# Side-chain requirements for a minibinder against a DUF3793 protein

A protein surface that mixes exposed hydrocarbon with charged groups poses a chemical problem: a partner must cover the nonpolar parts without stranding the polar ones away from water. The site studied here, formed from helices and strands of a DUF3793 domain-containing protein from Acidaminococcus, is such a surface, and its partner is a helical minibinder of 63 residues. All structures are predictions, and every outcome is computed from them rather than measured.

Target sequence: MERLLEMELVRQCAPTLAGLKAASLFRFVFPPLVSPFALISRIAIRLAKRNLFLEMLSFDMVKRSGLLFVYRPCHLDRIMKEDGVPEFFSSLGYTGSHWQDHLTEISLRLAKRASFPHEIGVLLDYPLDDVKAYMASPKEKGLCSGCWKAYTNPARARHFFEKCQKCTRVYCECYAQGSPLERLLVA

Starting binder: SDPDDPDTEEGQKELNRLIDQLAEIAERKAAESGDPEPMIRAFRIATFAFKRNKISGLRALLA

In silico complex, binder last:
């Protein structure tokens, strides 16, 4: 029920819940007889009290699997103002001016199944140059890997990956010891 | 107390009722069509009400 989704939020989104990252993306398989809409709505309302928001970008009706995007609007606003980001989305055929327009288009592209819209990585707080490099040569080895495959600035990427891994460990331990989800949400 | 405040007992009851109604409609449409789009669209629209902390916005979706 709500506790299963809470546990996955802590496991998959801890850096975003902690305010270290703009957004996280994860897949959740809904138990039988549980309303996916009702479950994610009840959690989304609790997140919204801390300026965290949830969107379901796609849903597989056979597997009962949703692709969930957890994010902070102010961080997405910052990302959209970074050098080259608006032009990058425009070059990929995105026509809106706001990250909400981009999420809607990403959801449509996910439904088409032609290819995964890897450009979402920019909204996940991945460096633009690493997203570009991955899309150009997705099979090429990066310099290091974690939340994303880093092709540039490996020392900075490793530091960030380590920080996120530590955050995730601490958050999972706190939740397992009985901390309510709300205590783990940085406003 | 604000009837649009989900932290009140009255607001919480109304919020849960509206969520259950939206869930039934959206998921039934998805099941009937075999397409998840009605559910994804309904949740995307409902998200505006969540962001604005407005029970009245959810109520309007059912009208």
């Amino acid at each position: 029920m709500e506790r299963l989704l809470e546990m996955e939020l802590v496991r998959q989104c801890a850096p975003t819940l902690a305010g270290l990252k703009a957004a996280s993306l994860f897949r959740f398989v809904f138990p039988p007889l549980v309303s996916p809409f009702a479950l994610i709505s009840r959690i989304a309302i609790r997140l919204a009290k801390r300026n965290l928001f949830l969107e379901m970008l796609s849903f597989d009706m056979v597997k009962r699997s949703g692709l969930l995007f957890v994010y902070r609007p102010c961080h997405l606003d910052r990302i959209m103002k970074e050098d080259g980001v608006p032009e990058f989305f425009s070059s990929l055929g995105y026509t809106g001016s706001h990250w909400q327009d981009h999420l809607t288009e990403i959801s449509l592209r996910l439904a088409k199944r032609a290819s995964f819209p890897h450009e979402i990585g920019v909204l996940l707080d991945y460096p633009l140059d690493d997203v570009k490099a991955y899309m150009a040569s997705p099979k090429e080895k990066g310099l290091c890997s974690g939340c994303w495959k880093a092709y540039t600035n490996p020392a900075r990427a490793r530091h960030f990956f380590e920080k996120c891994q530590k955050c995730t460990r601490v958050y999972c331990e706190c939740y397992a010891q009985g901390s309510p989800l709300e205590r783990l949400l940085v406003a | 107390s604000d009837p649009d405040d989900p932290d009140t007992e009255e607001g919480q009851k109304e919020l849960n009722r509206l969520i259950d109604q939206l869930a039934e409609i959206a998921e039934r449409k998805a099941a009937e069509s075999g397409d998840p789009e009605p559910m994804i669209r309904a949740f995307r629209i409902a998200t505006f009400a969540f962001k604005r902390n407005k029970i009245s916005g959810l109520r309007a979706l059912l009208a």

Every swap is made in the binder, and each mutant is compared with the baseline, the best design so far.

## 1. Leucine 15 to proline, methionine 39 to valine

Swapping leucine 15 to proline and methionine 39 to valine gives a large predicted loss. In the baseline, Leu15 of the first helix lies against target Ile45, and Met39 of the second reaches target Phe37, Met56 and Phe59. The mutant cannot be placed reliably. Proline may disrupt its helix and valine may be too short, but their effects cannot be separated.

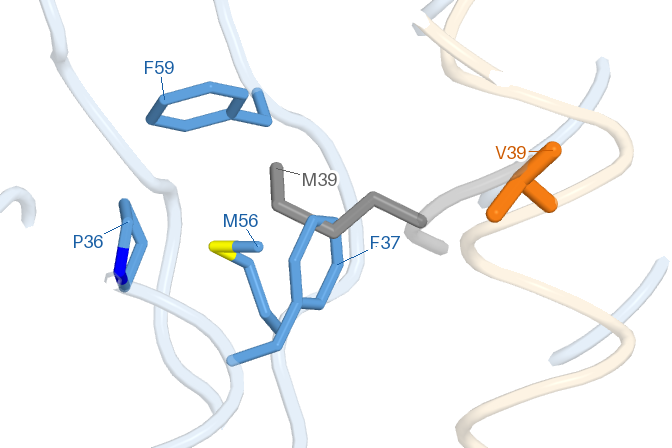
Methionine 39 to valine near target Phe37, Met56 and Phe59, with the old side chain gray, the new one orange and target residues blue. Each close-up shows one of several predicted models, with close polar atoms joined by dashes; the text counts only contacts that most of the models share.

## 2. Phenylalanine 43 to isoleucine

Changing phenylalanine 43 to isoleucine brings a predicted gain, and this mutant becomes the baseline. From the second helix, the ring touched target Phe37, Ile40, Ser41, Leu54 and Glu55; isoleucine keeps only Phe37 and Ile40. Some neighbouring contacts disappear, while binder Met39, Ile40 and Arg44 newly reach target Pro36, Met56 and Glu55, respectively. A smaller hydrophobic residue plausibly lets the helix settle better.

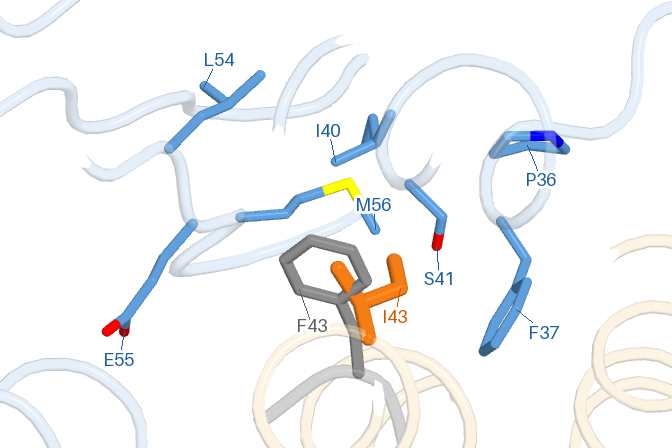
Phenylalanine 43 to isoleucine among target Phe37, Ile40, Ser41, Leu54 and Glu55.

## 3. Phenylalanine 48 to histidine, phenylalanine 50 to valine

Together, phenylalanine 48 to histidine and phenylalanine 50 to valine produce a large predicted loss. On the second helix, position 48 trades packing against target Phe53 for hydrogen bonds to target Glu55 and Gln100, while position 50 still meets target Ile45. Binder Asp7 also loses its salt bridge to target Lys49. The new hydrogen bonds apparently cannot make up for what is removed.

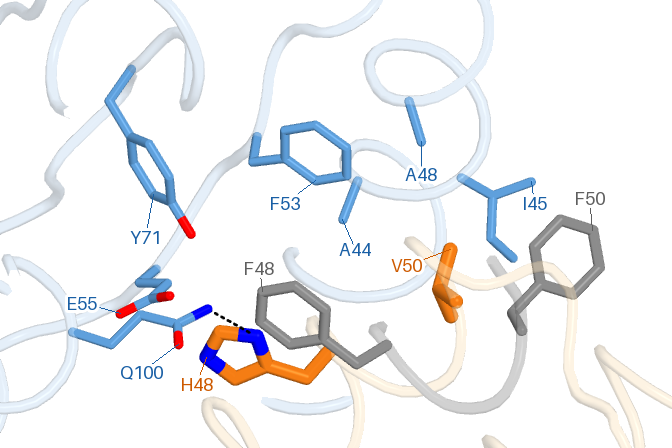
Phenylalanine 48 to histidine and phenylalanine 50 to valine, with target Ile45, Phe53, Glu55 and Gln100.

## 4. Leucine 22 to isoleucine, alanine 46 to threonine

With leucine 22 to isoleucine and alanine 46 to threonine, the prediction is essentially unchanged, and the baseline stays. Either isomer at position 22, in the first helix, rests on target Phe37. Thr46 presses against the same ring, which alanine only grazed, but the pair yields no net benefit.

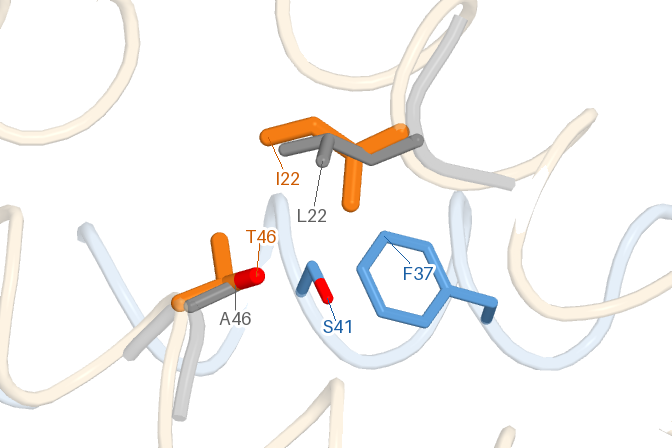
Leucine 22 to isoleucine and alanine 46 to threonine beside target Phe37 and Ser41.

## 5. Alanine 23 to glycine, arginine 59 to aspartate

The mutant combining alanine 23 to glycine with arginine 59 to aspartate suffers a large predicted loss. Glycine lacks the methyl group that met target Phe37, and binder Glu27 loses its hold on that residue too. Position 59, in the third helix, has no lasting target contact in either form, although reversing its charge could affect the binder's fold. Neither swap can be blamed alone.

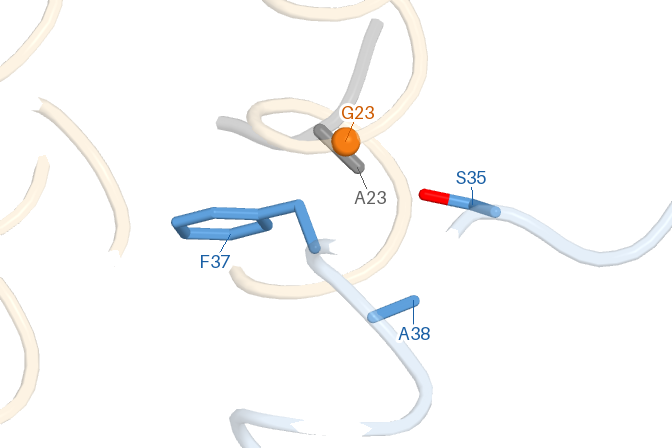
Alanine 23 to glycine near target Ser35, Phe37 and Ala38.

## 6. Phenylalanine 48 to histidine

On its own, phenylalanine 48 to histidine gives a predicted loss. Histidine keeps the contact with target Phe53 and adds target Gln100, but binder Ala23 and Ala26 no longer lean on target Phe37, and binder Glu27 loses its hydrogen bond to that residue's backbone. In this baseline, the cost may come indirectly from a shifted pose.

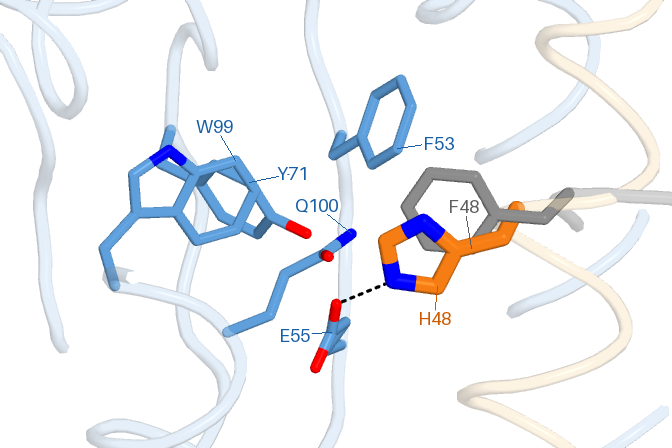
Phenylalanine 48 to histidine with target Phe53, Glu55 and Gln100.

## 7. Isoleucine 19 to arginine, alanine 31 to isoleucine

Swapping isoleucine 19 to arginine and alanine 31 to isoleucine leads to a large predicted loss. Both lie in the first helix, where Ile19 sat among target Phe37, Ala38, Ser41 and Arg42, and Ala31 only brushed target Met61. No dependable complex emerges. A likely cause, though not isolated, is a positive charge forced into a packed position beside target Arg42.

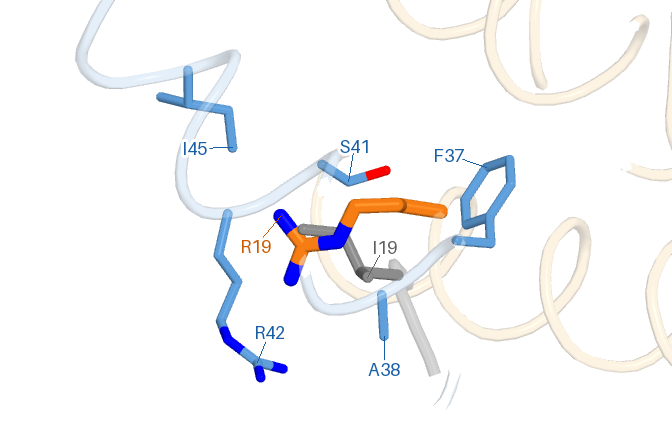
Isoleucine 19 to arginine among target Phe37, Ala38, Ser41, Arg42 and Ile45.

## 8. Asparagine 16 to tyrosine, isoleucine 43 to valine

For asparagine 16 to tyrosine with isoleucine 43 to valine, the result is a predicted loss. Asn16 made a hydrogen bond to target Arg42; tyrosine lies against that arginine and bonds to target Glu2 instead. Valine retains the contacts with target Phe37 and Ile40 but is one carbon smaller. Either looser packing or the altered hydrogen bond could be responsible.

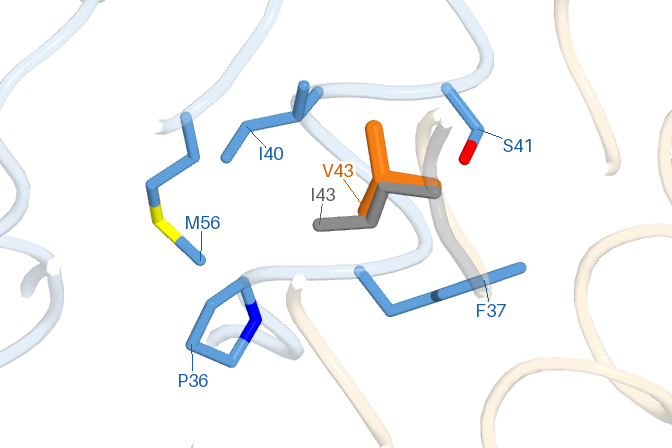
Isoleucine 43 to valine beside target Phe37 and Ile40.

## 9. Alanine 30 to glycine

The single swap of alanine 30 to glycine registers a predicted loss. Both residues scarcely reach target Met61, so the contacts offer no explanation. Glycine's flexibility may destabilize the first helix.

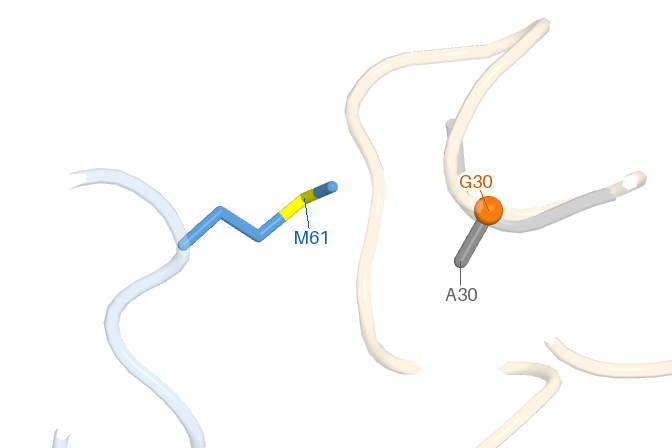
Alanine 30 to glycine near target Met61.

## 10. Aspartate 20 to leucine

Changing aspartate 20 to leucine causes a large predicted loss. This first-helix aspartate formed a salt bridge with target Arg42, which leucine hardly contacts. Binder Ile19 also parts from that arginine, and binder Ala26 and Glu27 stop packing against target Phe37. The charge pair probably helps position the whole helix.

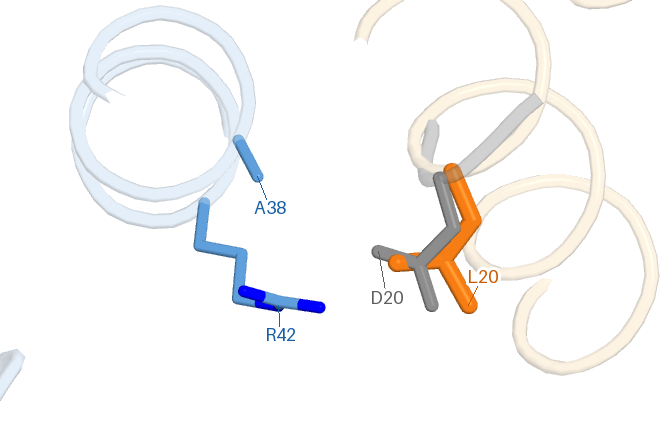
Aspartate 20 to leucine with target Ala38 and Arg42.

## 11. Leucine 15 to tryptophan, phenylalanine 48 to valine

Pairing leucine 15 to tryptophan with phenylalanine 48 to valine yields a predicted loss. Tryptophan meets target Ile45 as leucine did, whereas valine gives up target Phe53 and finds no stable replacement. The missing ring contact is a reasonable suspect, although tryptophan's bulk may contribute.

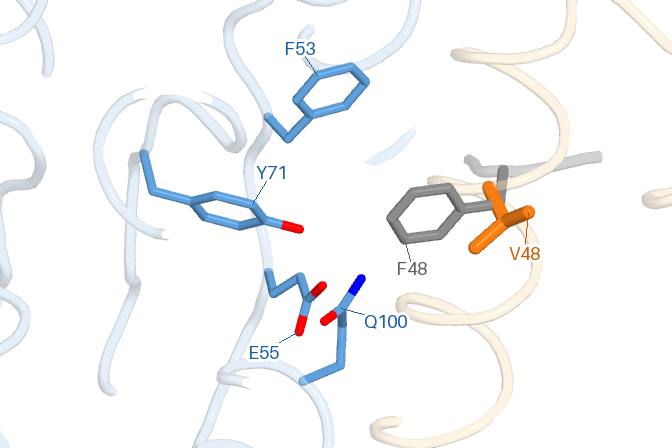
Phenylalanine 48 to valine near target Phe53, Glu55, Tyr71 and Gln100.

## 12. Glutamate 9 to proline, alanine 46 to threonine

Together, glutamate 9 to proline and alanine 46 to threonine produce a predicted gain, and both enter the baseline. Threonine turns a marginal contact with target Phe37 into steady packing. Neither residue at position 9 engages the target, but proline may stiffen the start of the first helix. Because Thr46 brought no net gain alongside Ile22 in mutant 4, it cannot take the credit alone.

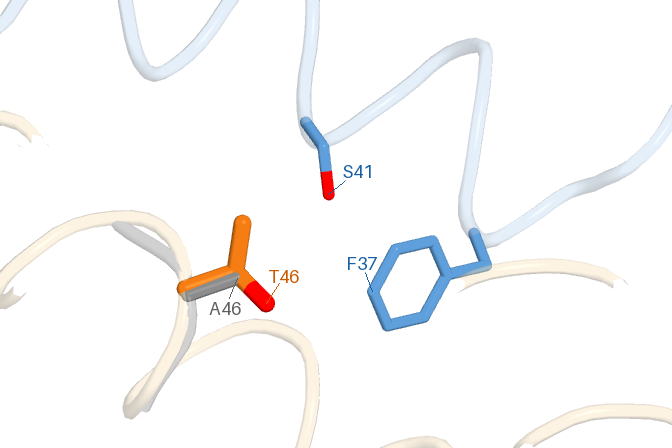
Alanine 46 to threonine beside target Phe37 and Ser41.

## 13. Alanine 23 to glycine, phenylalanine 48 to histidine

Combining alanine 23 to glycine with phenylalanine 48 to histidine leaves the prediction about level, and neither is kept. Position 23 loses target Ala38 and only skims target Phe37, while histidine preserves the contact with target Phe53. Both swaps appeared in earlier losses, so their effects seem to depend on context. Unlike in mutants 5 and 6, binder Glu27 keeps its hydrogen bond to the target backbone, which may explain the tolerance.

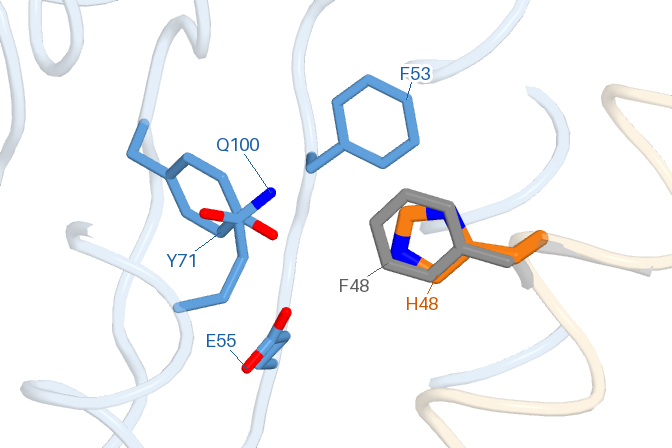
Phenylalanine 48 to histidine among target Phe53, Glu55, Tyr71 and Gln100.

## 14. Leucine 15 to phenylalanine, methionine 39 to arginine

The mutant carrying leucine 15 to phenylalanine and methionine 39 to arginine shows a large predicted loss. Leu15 covered target Ile45, and Met39 lay among target Pro36, Phe37 and Phe59. The new pose is too uncertain to interpret. Burying a charge in that nonpolar patch is probably costly, though position 15 changes too, as in mutant 1.

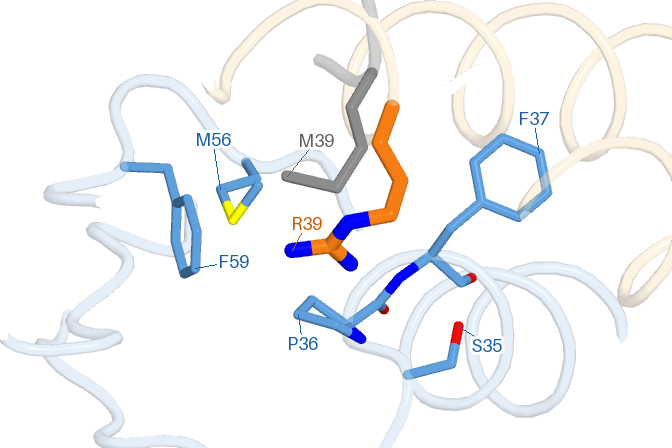
Methionine 39 to arginine, overlaid on the baseline's pose, with target Pro36, Phe37 and Phe59.

## 15. Glutamate 27 to valine, leucine 58 to methionine

Swapping glutamate 27 to valine and leucine 58 to methionine ends in a large predicted loss. Glu27 formed hydrogen bonds to target Ser35 and the backbone of target Phe37, at the start of a helix, where a carboxylate is well suited. Valine's side chain can make neither bond. In the third helix, Met58 reaches target Ile45 better than leucine did, so the missing bonds seem the likelier cause.

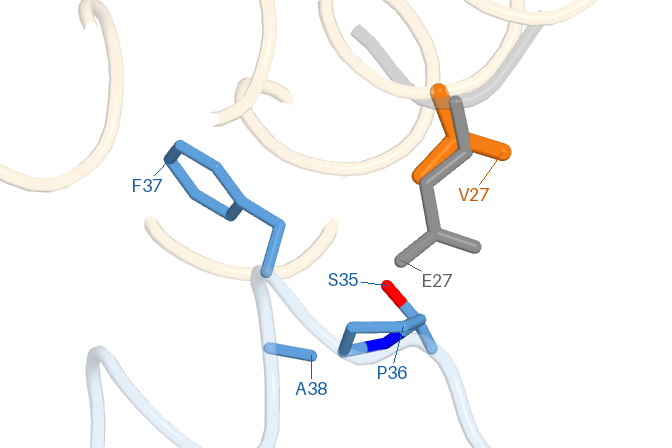
Glutamate 27 to valine near target Ser35 and Phe37.

## 16. Isoleucine 19 to phenylalanine

Alone, isoleucine 19 to phenylalanine incurs a large predicted loss. The ring keeps target Ser41, Arg42 and Ile45 but loses Ala38. Binder Ala23 also leaves target Ala38, and binder Ala26 and Met39 leave target Phe37, suggesting that the bulkier residue wedges the surfaces apart.

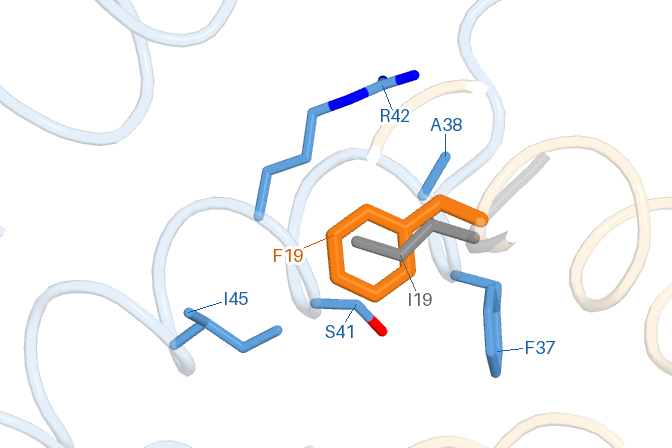
Isoleucine 19 to phenylalanine among target Phe37, Ala38, Ser41, Arg42 and Ile45.

## The resulting design and what the target favors

The best design is mutant 12, which carries glutamate 9 to proline, phenylalanine 43 to isoleucine and alanine 46 to threonine, for a large predicted gain over the start.

Final binder: SDPDDPDTPEGQKELNRLIDQLAEIAERKAAESGDPEPMIRAIRITTFAFKRNKISGLRALLA

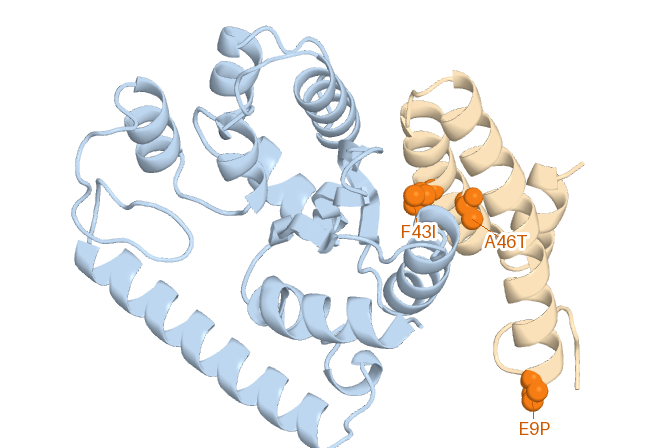
The final complex, with the target pale blue, the binder pale orange and side chains that differ from the start as orange spheres.

The predictions favor a binder that surrounds target Phe37 with compact or flexible, mostly nonpolar side chains, here Leu22, Ala23, Ala26, Met39, Ala42, Ile43 and Thr46. Fit appears to matter more than size, since isoleucine outperforms phenylalanine at binder positions 19 and 43. A ring at binder position 48 covers target Phe53, with phenylalanine more dependable than histidine.

Around this core, the predictions favor carboxylates at binder position 20, facing target Arg42, and, on less direct evidence, at position 27, facing target Ser35 and the nearby backbone. They disfavor hydrophobic replacements for these acids, and glycine at binder position 30. Paired swaps also caution against arginine at binder positions 19 and 39, proline at 15, and shrinking positions 39, 43, 48 or 50 to valine.